Nanobody substitutions against a bacterial T9SS sorting domain protein

The target is a bacterial T9SS type A sorting domain-containing protein, possibly just one domain of it.

Target sequence: MRTTIQPSHNTTSIAGIYPNPFNSTTMLELNLAHSGYVQVTIVNVLGREVSRPVASWHQRGTQRLMIDADYLPAGIYFVRVVTGDGFSQVRKILLLP

Starting nanobody: QVQLVESGGGLVQAGGSLRLSCAASGATFIPDAMTWFRQAPGKEREFVAAVDDDGGIATYLPSVKGRFTISRDNAKNTVYLQMSSLKPEDTAVYYCGGVDLTPSGLPGLYFYWGQGTQVTVSS

Co-folded model of the target and the binder:
Amino acid sequence: MRTTIQPSHNTTSIAGIYPNPFNSTTMLELNLAHSGYVQVTIVNVLGREVSRPVASWHQRGTQRLMIDADYLPAGIYFVRVVTGDGFSQVRKILLLP
Amino acid sequence: QVQLVESGGGLVQAGGSLRLSCAASGATFIPDAMTWFRQAPGKEREFVAAVDDDGGIATYLPSVKGRFTISRDNAKNTVYLQMSSLKPEDTAVYYCGGVDLTPSGLPGLYFYWGQGTQVTVSS
Repeated sequence: MRTTIQPSHNTTSIAGIYPNPFNSTTMLELNLAHSGYVQVTIVNVLGREVSRPVASWHQRGTQRLMIDADYLPAGIYFVRVVTGDGFSQVRKILLLP
Repeated sequence: QVQLVESGGGLVQAGGSLRLSCAASGATFIPDAMTWFRQAPGKEREFVAAVDDDGGIATYLPSVKGRFTISRDNAKNTVYLQMSSLKPEDTAVYYCGGVDLTPSGLPGLYFYWGQGTQVTVSS
């Protein structure tokens, strides 16, 4: 008897960024398909990188990565996530006062 | 192609008010953020204000907070900057900008801006 449901694919994805909106810190939940380099940068509304909270090797699987924005003014920001397997996505985050 | 056209600039005495408008043409989408920034001669571009896509979050340069209000009317594809208690140091060309997330390309963000409108505040 077979009752296991196989995943349809094994790809890197952002499961979420929460809380959002947030005060000072939030968490990126990343499903990393392949162990490798992960870069997370924060970009402001003028297109300038203002923080790089993650730039290191991570094991495949669910990764919970802290984004500390305590030194940034309240405002609208964009989080860019790039991984060694070619994943690249951006999410809007809202930093509260 | 999206074009942003700023209007409402001019000459005003210190303590006065102006309302800047920024109309988008050639597009029917709602940018993820709209911004105002300014540049005086010989100075770097300076952030003034930003508002998110539904107007729920607005942020300001500290020196203009309480004097300037950004707002947007998505039905008209227009963003506004209401300026009050103007000071000579507010003199600059004011630019409206937009930021879009896009599925194409890295970094996955498009930034665009208009040609600007001059604001001159005399003492």

Both chains are numbered sequentially, without antibody numbering. The target site comprises a loop from Asn44 to Arg48 and strand residues including Val43, Ile76, Phe78, Arg80, Val90, Lys92 and Leu94. All structures and binding effects here are computed predictions, not measurements. Substitutions are always in the nanobody, and each variant is compared with the parent sequence, the best design up to that point.

1. Problem: Is predicted binding enhanced by Leu101Phe with Phe111Tyr, both in CDR3? Solution: No, greatly diminished, so the parent sequence stays. In the parent, Leu101 lies against target Phe78 and Val90, and Phe111 against target Val45, Leu46 and Gly47. The variant has no reliable placement. Extra bulk or a hydroxyl may suit these nonpolar surfaces poorly.

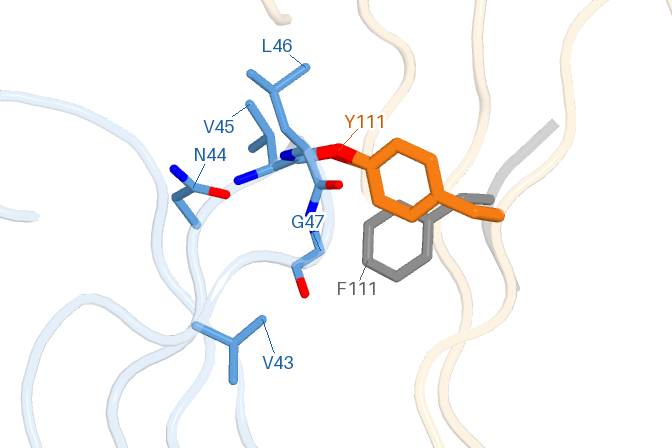
Phe111Tyr beside target Val43 to Gly47, with the old side chain gray, the new one orange and target residues blue. Here and below, any dashes link polar atoms that lie close in one sampled model; the discussion ignores those that don't recur across predictions.

2. Problem: Is the target predicted to be bound less tightly after Asp32Glu in CDR1 and Asp100His in CDR3? Solution: No, more tightly, and this becomes the parent sequence. Glu32 keeps the backbone hydrogen bond to target Lys92, adding a salt bridge to it and contact with target Phe78, plausibly through longer reach. Position 100 has no consistent contact either way. Nanobody Ser104 and Gly105 gain hydrogen bonds to target Gln89 and Ser88, respectively. Neither substitution can be credited alone.

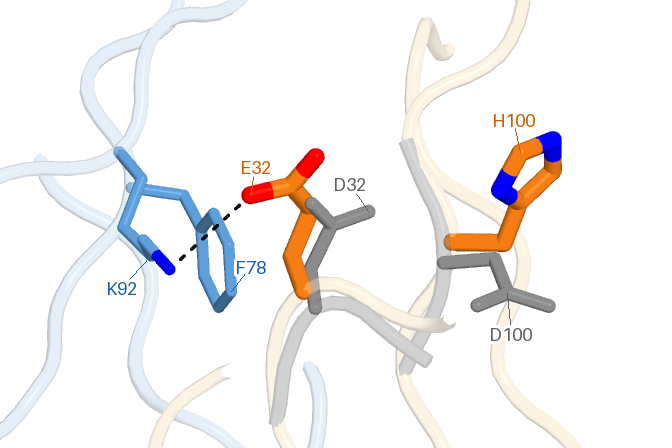
Asp32Glu and Asp100His, with target Phe78 and Lys92.

3. Problem: Predict the consequence of Ala50Ile in CDR2 and Leu101Trp in CDR3 for target engagement. Solution: Probably much weaker engagement, and both are discarded. Ala50 meets target Val45 in the parent, while Leu101 meets target Phe78 and Val90. No dependable complex emerges with the larger side chains, which may crowd these contacts.

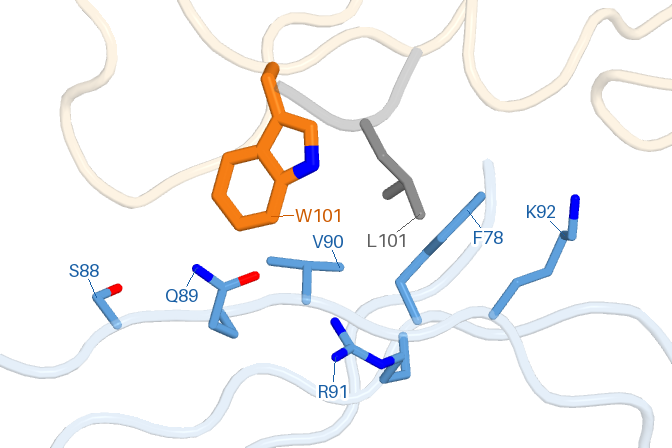
Leu101Trp, with target Phe78 and Ser88 to Lys92.

4. Problem: Classify the predicted effect of Pro107Asn and Leu109Asn, in CDR3, on binding. Solution: Decreased, so neither is kept. Position 107 loses its backbone hydrogen bond to target Arg80. Asn109 bonds to Arg80 instead, but gives up leucine's contacts with target Val43, Phe78 and Val90, probably a poor trade. The salt bridge to target Lys92 also passes from Glu32 to Asp52.

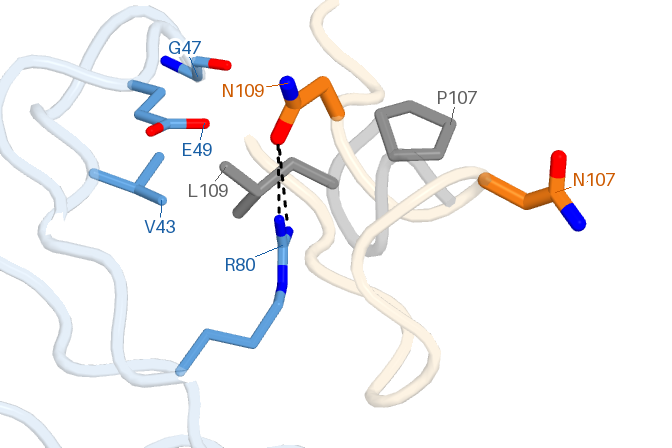
Leu109Asn and Pro107Asn near target Val43 and Arg80, with the old binder laid onto the new pose.

5. Problem: What is the expected binding outcome of Val51Ala and Thr59Lys in CDR2? Solution: Probably greatly diminished binding, and the parent sequence stands. Position 51 only grazes target Ile76 in either form. Thr59 rests against target Gly75, whereas the long, charged Lys59 merely brushes target Pro73 and Ala74. Hydrogen bonds from CDR3 also drop away, though these changes hardly explain so large an effect.

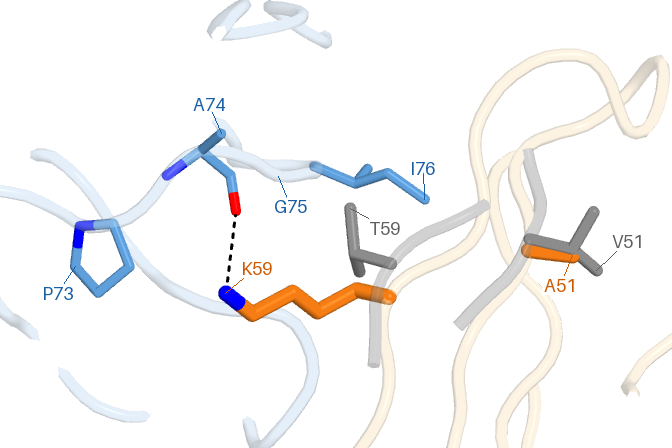
Thr59Lys and Val51Ala, with target Pro73 to Ile76.

6. Problem: Is predicted binding enhanced by Leu106Asn with Phe111Trp in CDR3? Solution: No, diminished, and the pair is dropped. Asn106 stays against target Ser88 and adds a hydrogen bond to target Arg80. Trp111 keeps phenylalanine's contacts, reaches target Val43 and bonds to the target's Val45 backbone. However, Val99 loses target Val45 and Leu101 loses target Phe78, suggesting that local gains disturb neighboring packing.

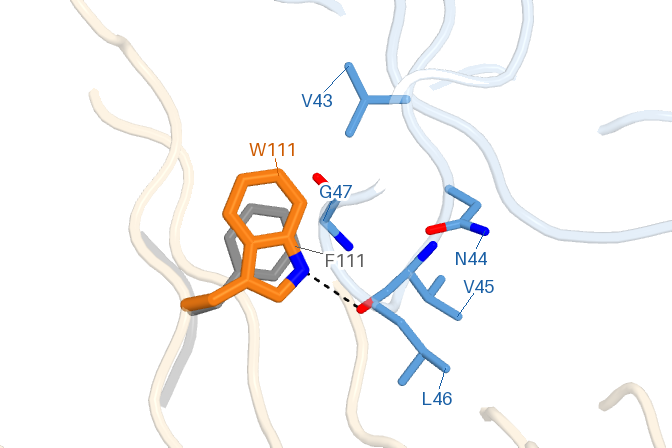
Phe111Trp, with target Val43 to Gly47.

7. Problem: Is the target predicted to be bound less tightly after Thr35Trp in CDR1 and Phe111His in CDR3? Solution: Yes, less tightly, so the parent sequence remains. Trp35 touches target Val45, as threonine does. His111 bonds to the Val45 backbone but, of phenylalanine's nonpolar contacts, retains only target Leu46. Nanobody Phe47, Ala50 and Val99 all lose Val45, perhaps pushed away by the bulky tryptophan.

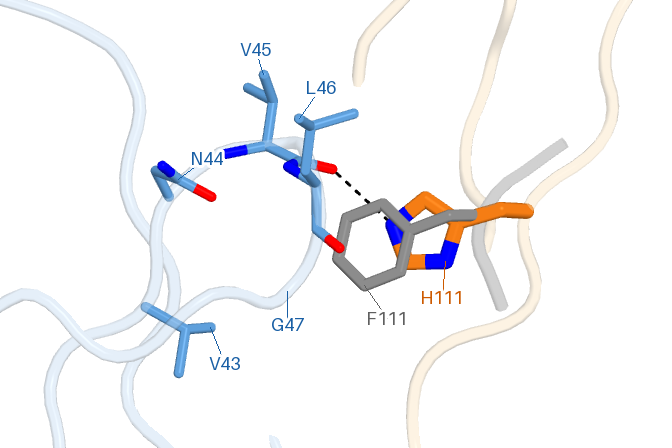
Phe111His, with target Val43 to Gly47.

8. Problem: Predict the consequence of Glu32Leu in CDR1 and Leu109Tyr in CDR3 for target engagement. Solution: Probably much weaker engagement, and neither is retained. Leu32 keeps contact with target Phe78 but loses both polar links to target Lys92. Tyr109 leaves the hydrophobic patch of target Val43, Phe78 and Val90 and only skims target Gly47, perhaps because its ring cannot fit where leucine does.

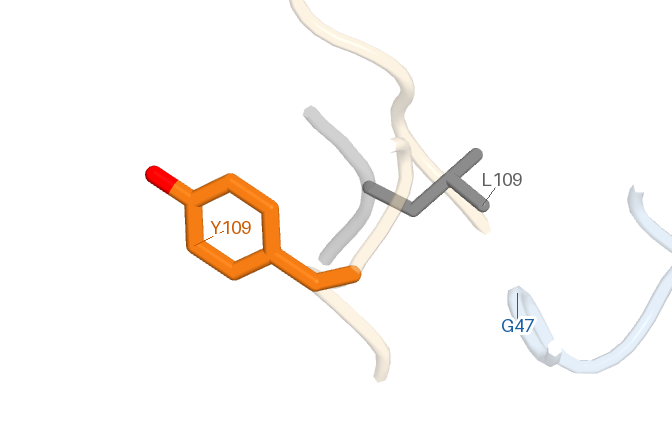
Leu109Tyr near target Gly47, with the old binder laid onto the new pose.

9. Problem: Classify the predicted effect of Glu32Tyr in CDR1 and Leu109Arg in CDR3 on binding. Solution: Sharply decreased, leaving the parent sequence in place. The variant cannot be positioned with confidence. Tyrosine removes the charge that pairs with target Lys92, while arginine brings a positive charge to leucine's hydrophobic patch near target Arg80. Either could be responsible.

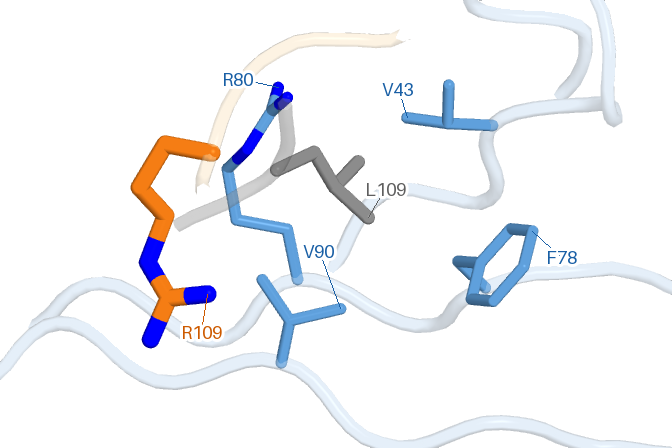
Leu109Arg with target Val43, Phe78, Arg80 and Val90, the variant laid onto the earlier design's pose.

10. Problem: What is the expected binding outcome of Asp52Ser in CDR2 and Pro107Arg in CDR3? Solution: Probably diminished binding, so both are set aside. Ser52 preserves the contact with target Ile76. Arg107 loses the backbone hydrogen bond to target Arg80 and only brushes target Ser88 to Val90. Asparagine loses that bond too, suggesting that proline's rigidity holds the loop in position.

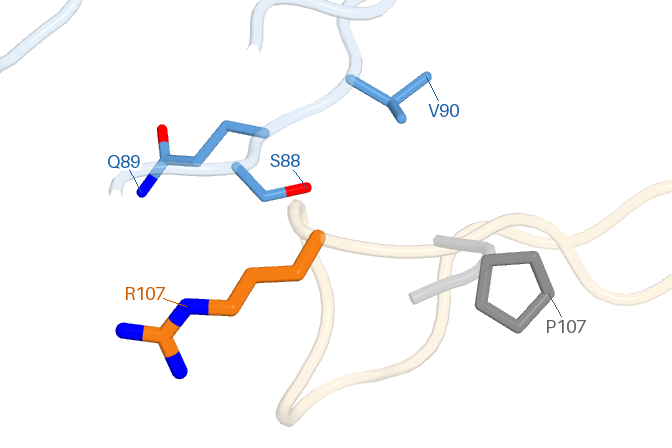
Pro107Arg near target Ser88, Gln89 and Val90, with the old binder laid onto the new pose.

11. Problem: Is predicted binding enhanced by Val51Leu in CDR2 with Gly105Tyr in CDR3? Solution: No, diminished, and the parent sequence is unchanged. Leu51, like valine, scarcely reaches target Ile76. Tyr105 loses glycine's backbone hydrogen bonds to target Ser88, and Ser104 releases target Gln89. This close approach may require glycine's small size and flexibility.

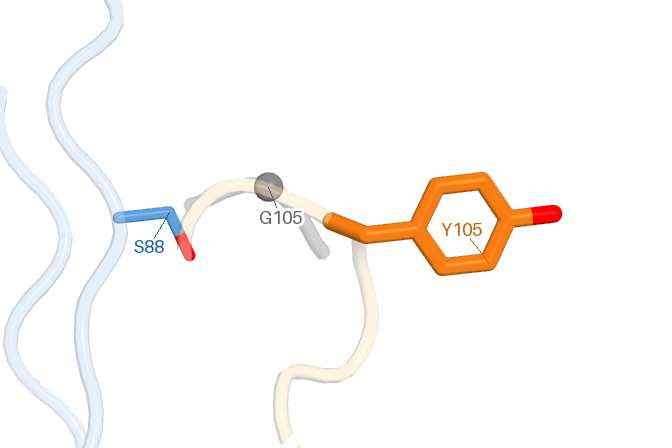
Gly105Tyr, with target Ser88.

12. Problem: Is the target predicted to be bound less tightly after Ile57Met in CDR2 and Ser104Pro in CDR3? Solution: No, about equally tightly, so the parent sequence stays. Met57 keeps target Leu94 and adds target Gly75. Pro104 leans against target Gln89 instead of hydrogen bonding to it, and some CDR3 contact with target Ser88 disappears. Gains and losses may cancel.

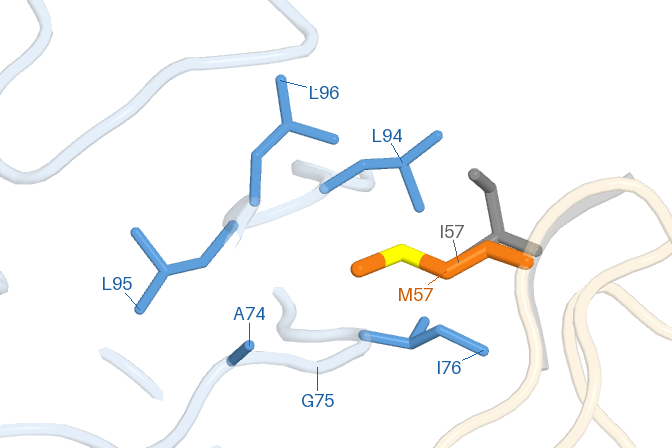
Ile57Met, with target Ala74 to Ile76 and Leu94 to Leu96.

13. Problem: Predict the consequence of Ile57Thr in CDR2 and Val99Phe in CDR3 for target engagement. Solution: Probably much weaker engagement, and the pair is discarded. No trustworthy arrangement is found. Threonine offers target Leu94 less nonpolar surface than isoleucine does, and phenylalanine may overfill valine's place against target Val45 and Phe78.

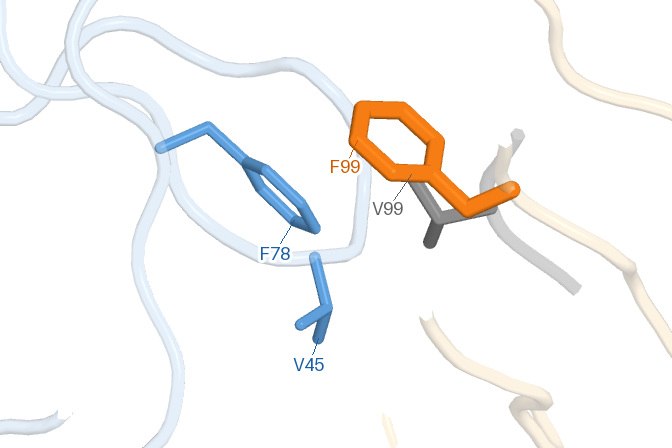
Val99Phe, with target Val45 and Phe78.

14. Problem: Classify the predicted effect of Asp52Val in CDR2 and Ser104Arg in CDR3 on binding. Solution: Greatly decreased, so neither is carried forward. Val52 keeps target Ile76 and adds target Leu94, but Arg104 loses serine's bond to target Gln89. Gly105 also loses its backbone pairing with target Ser88, and Ala50 and Val99 leave target Val45. These wider losses may matter more, since proline at 104 gives up the Gln89 bond without an evident overall cost.

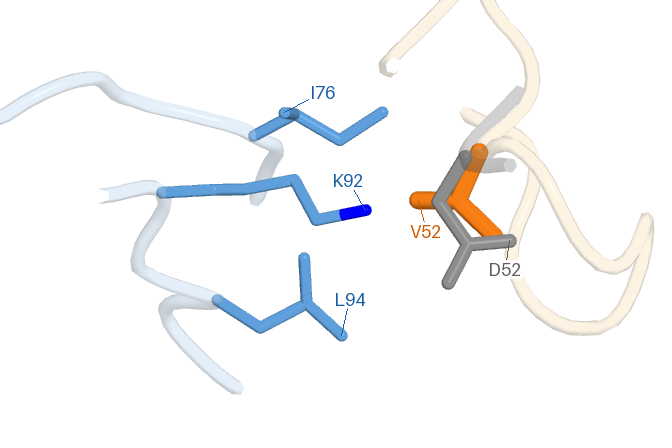
Asp52Val, with target Ile76, Lys92 and Leu94.

15. Problem: What is the expected binding outcome of Pro31Phe in CDR1 and Leu101Ile in CDR3? Solution: Probably improved binding, making this the parent sequence. Position 31 has no persistent contact before or after. Ile101 retains target Phe78 and Val90, and Phe111 gains target Val43. Glu32 loses its salt bridge and Phe78 contact, and Ser104 its hydrogen bond. The contacts do not clearly explain the gain or assign it to either substitution.

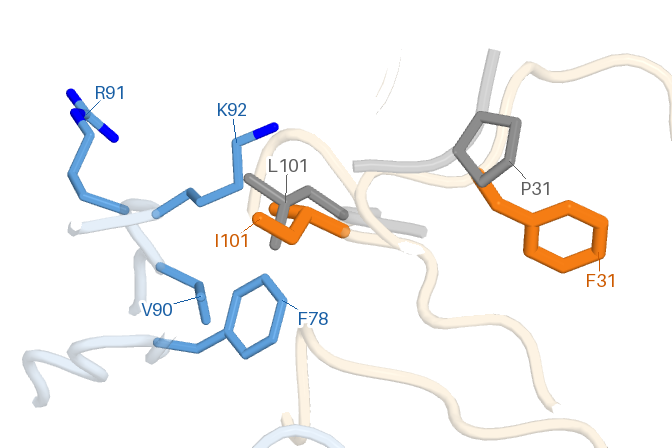
Leu101Ile and Pro31Phe, with target Phe78 and Val90 to Lys92.

16. Problem: Is predicted binding enhanced by Asp52Glu in CDR2 with Phe111Gln in CDR3? Solution: No, greatly diminished, and both are dropped. Glu52 exchanges target Ile76 for target Leu94 and a salt bridge to target Lys92. Polar Gln111 loses all of phenylalanine's contacts with target Val43, Val45, Leu46 and Gly47, probably the greater cost.

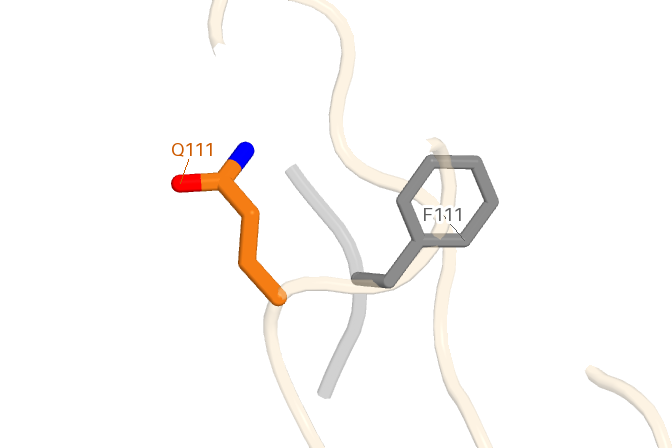
Phe111Gln, with the old binder laid onto the new pose and no target residue close enough to draw.

The best design overall is variant 15, carrying Pro31Phe, Asp32Glu, Asp100His and Leu101Ile. Its predicted binding is far better than the starting nanobody's, with moderate confidence in the modelled interface.

Final sequence: QVQLVESGGGLVQAGGSLRLSCAASGATFIFEAMTWFRQAPGKEREFVAAVDDDGGIATYLPSVKGRFTISRDNAKNTVYLQMSSLKPEDTAVYYCGGVHITPSGLPGLYFYWGQGTQVTVSS

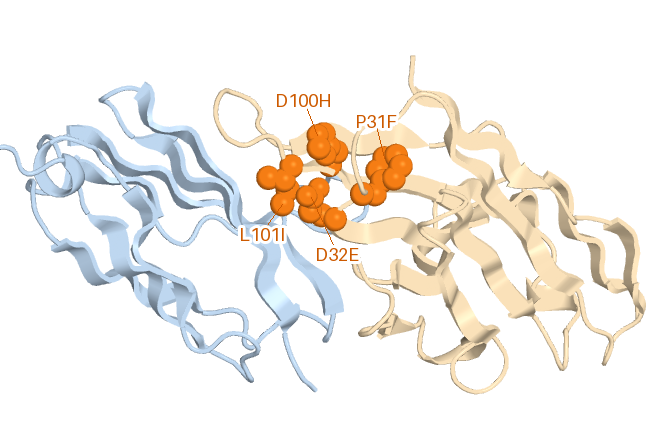
The whole final complex, with the target pale blue, the binder pale orange and side chains that differ from the start as orange spheres.

Although substitutions are only tested in pairs, the predictions favor a closely fitted hydrophobic center. Nanobody Val99, Ile101 and Leu109 supply aliphatic side chains around target Phe78 and Val90. Phe111 covers target Val43 and Val45 to Gly47, while small Thr35 and Ala50 leave room for Val45.

Around this center, the predictions favor Gly105 and Pro107 for backbone bonds to target Ser88 and Arg80, Thr59 against target Gly75, and a nonpolar residue at 57 against target Leu94. Acidic Glu32 and Asp53 sit by target Lys92, with Asp53 supplying the final salt bridge, and Asp52 is best retained beside target Ile76. The changes to avoid are aromatic rings at 99, 101 or 109, polar residues at 109, replacement of Phe111, and new hydrogen bonds or salt bridges gained at the expense of hydrophobic packing.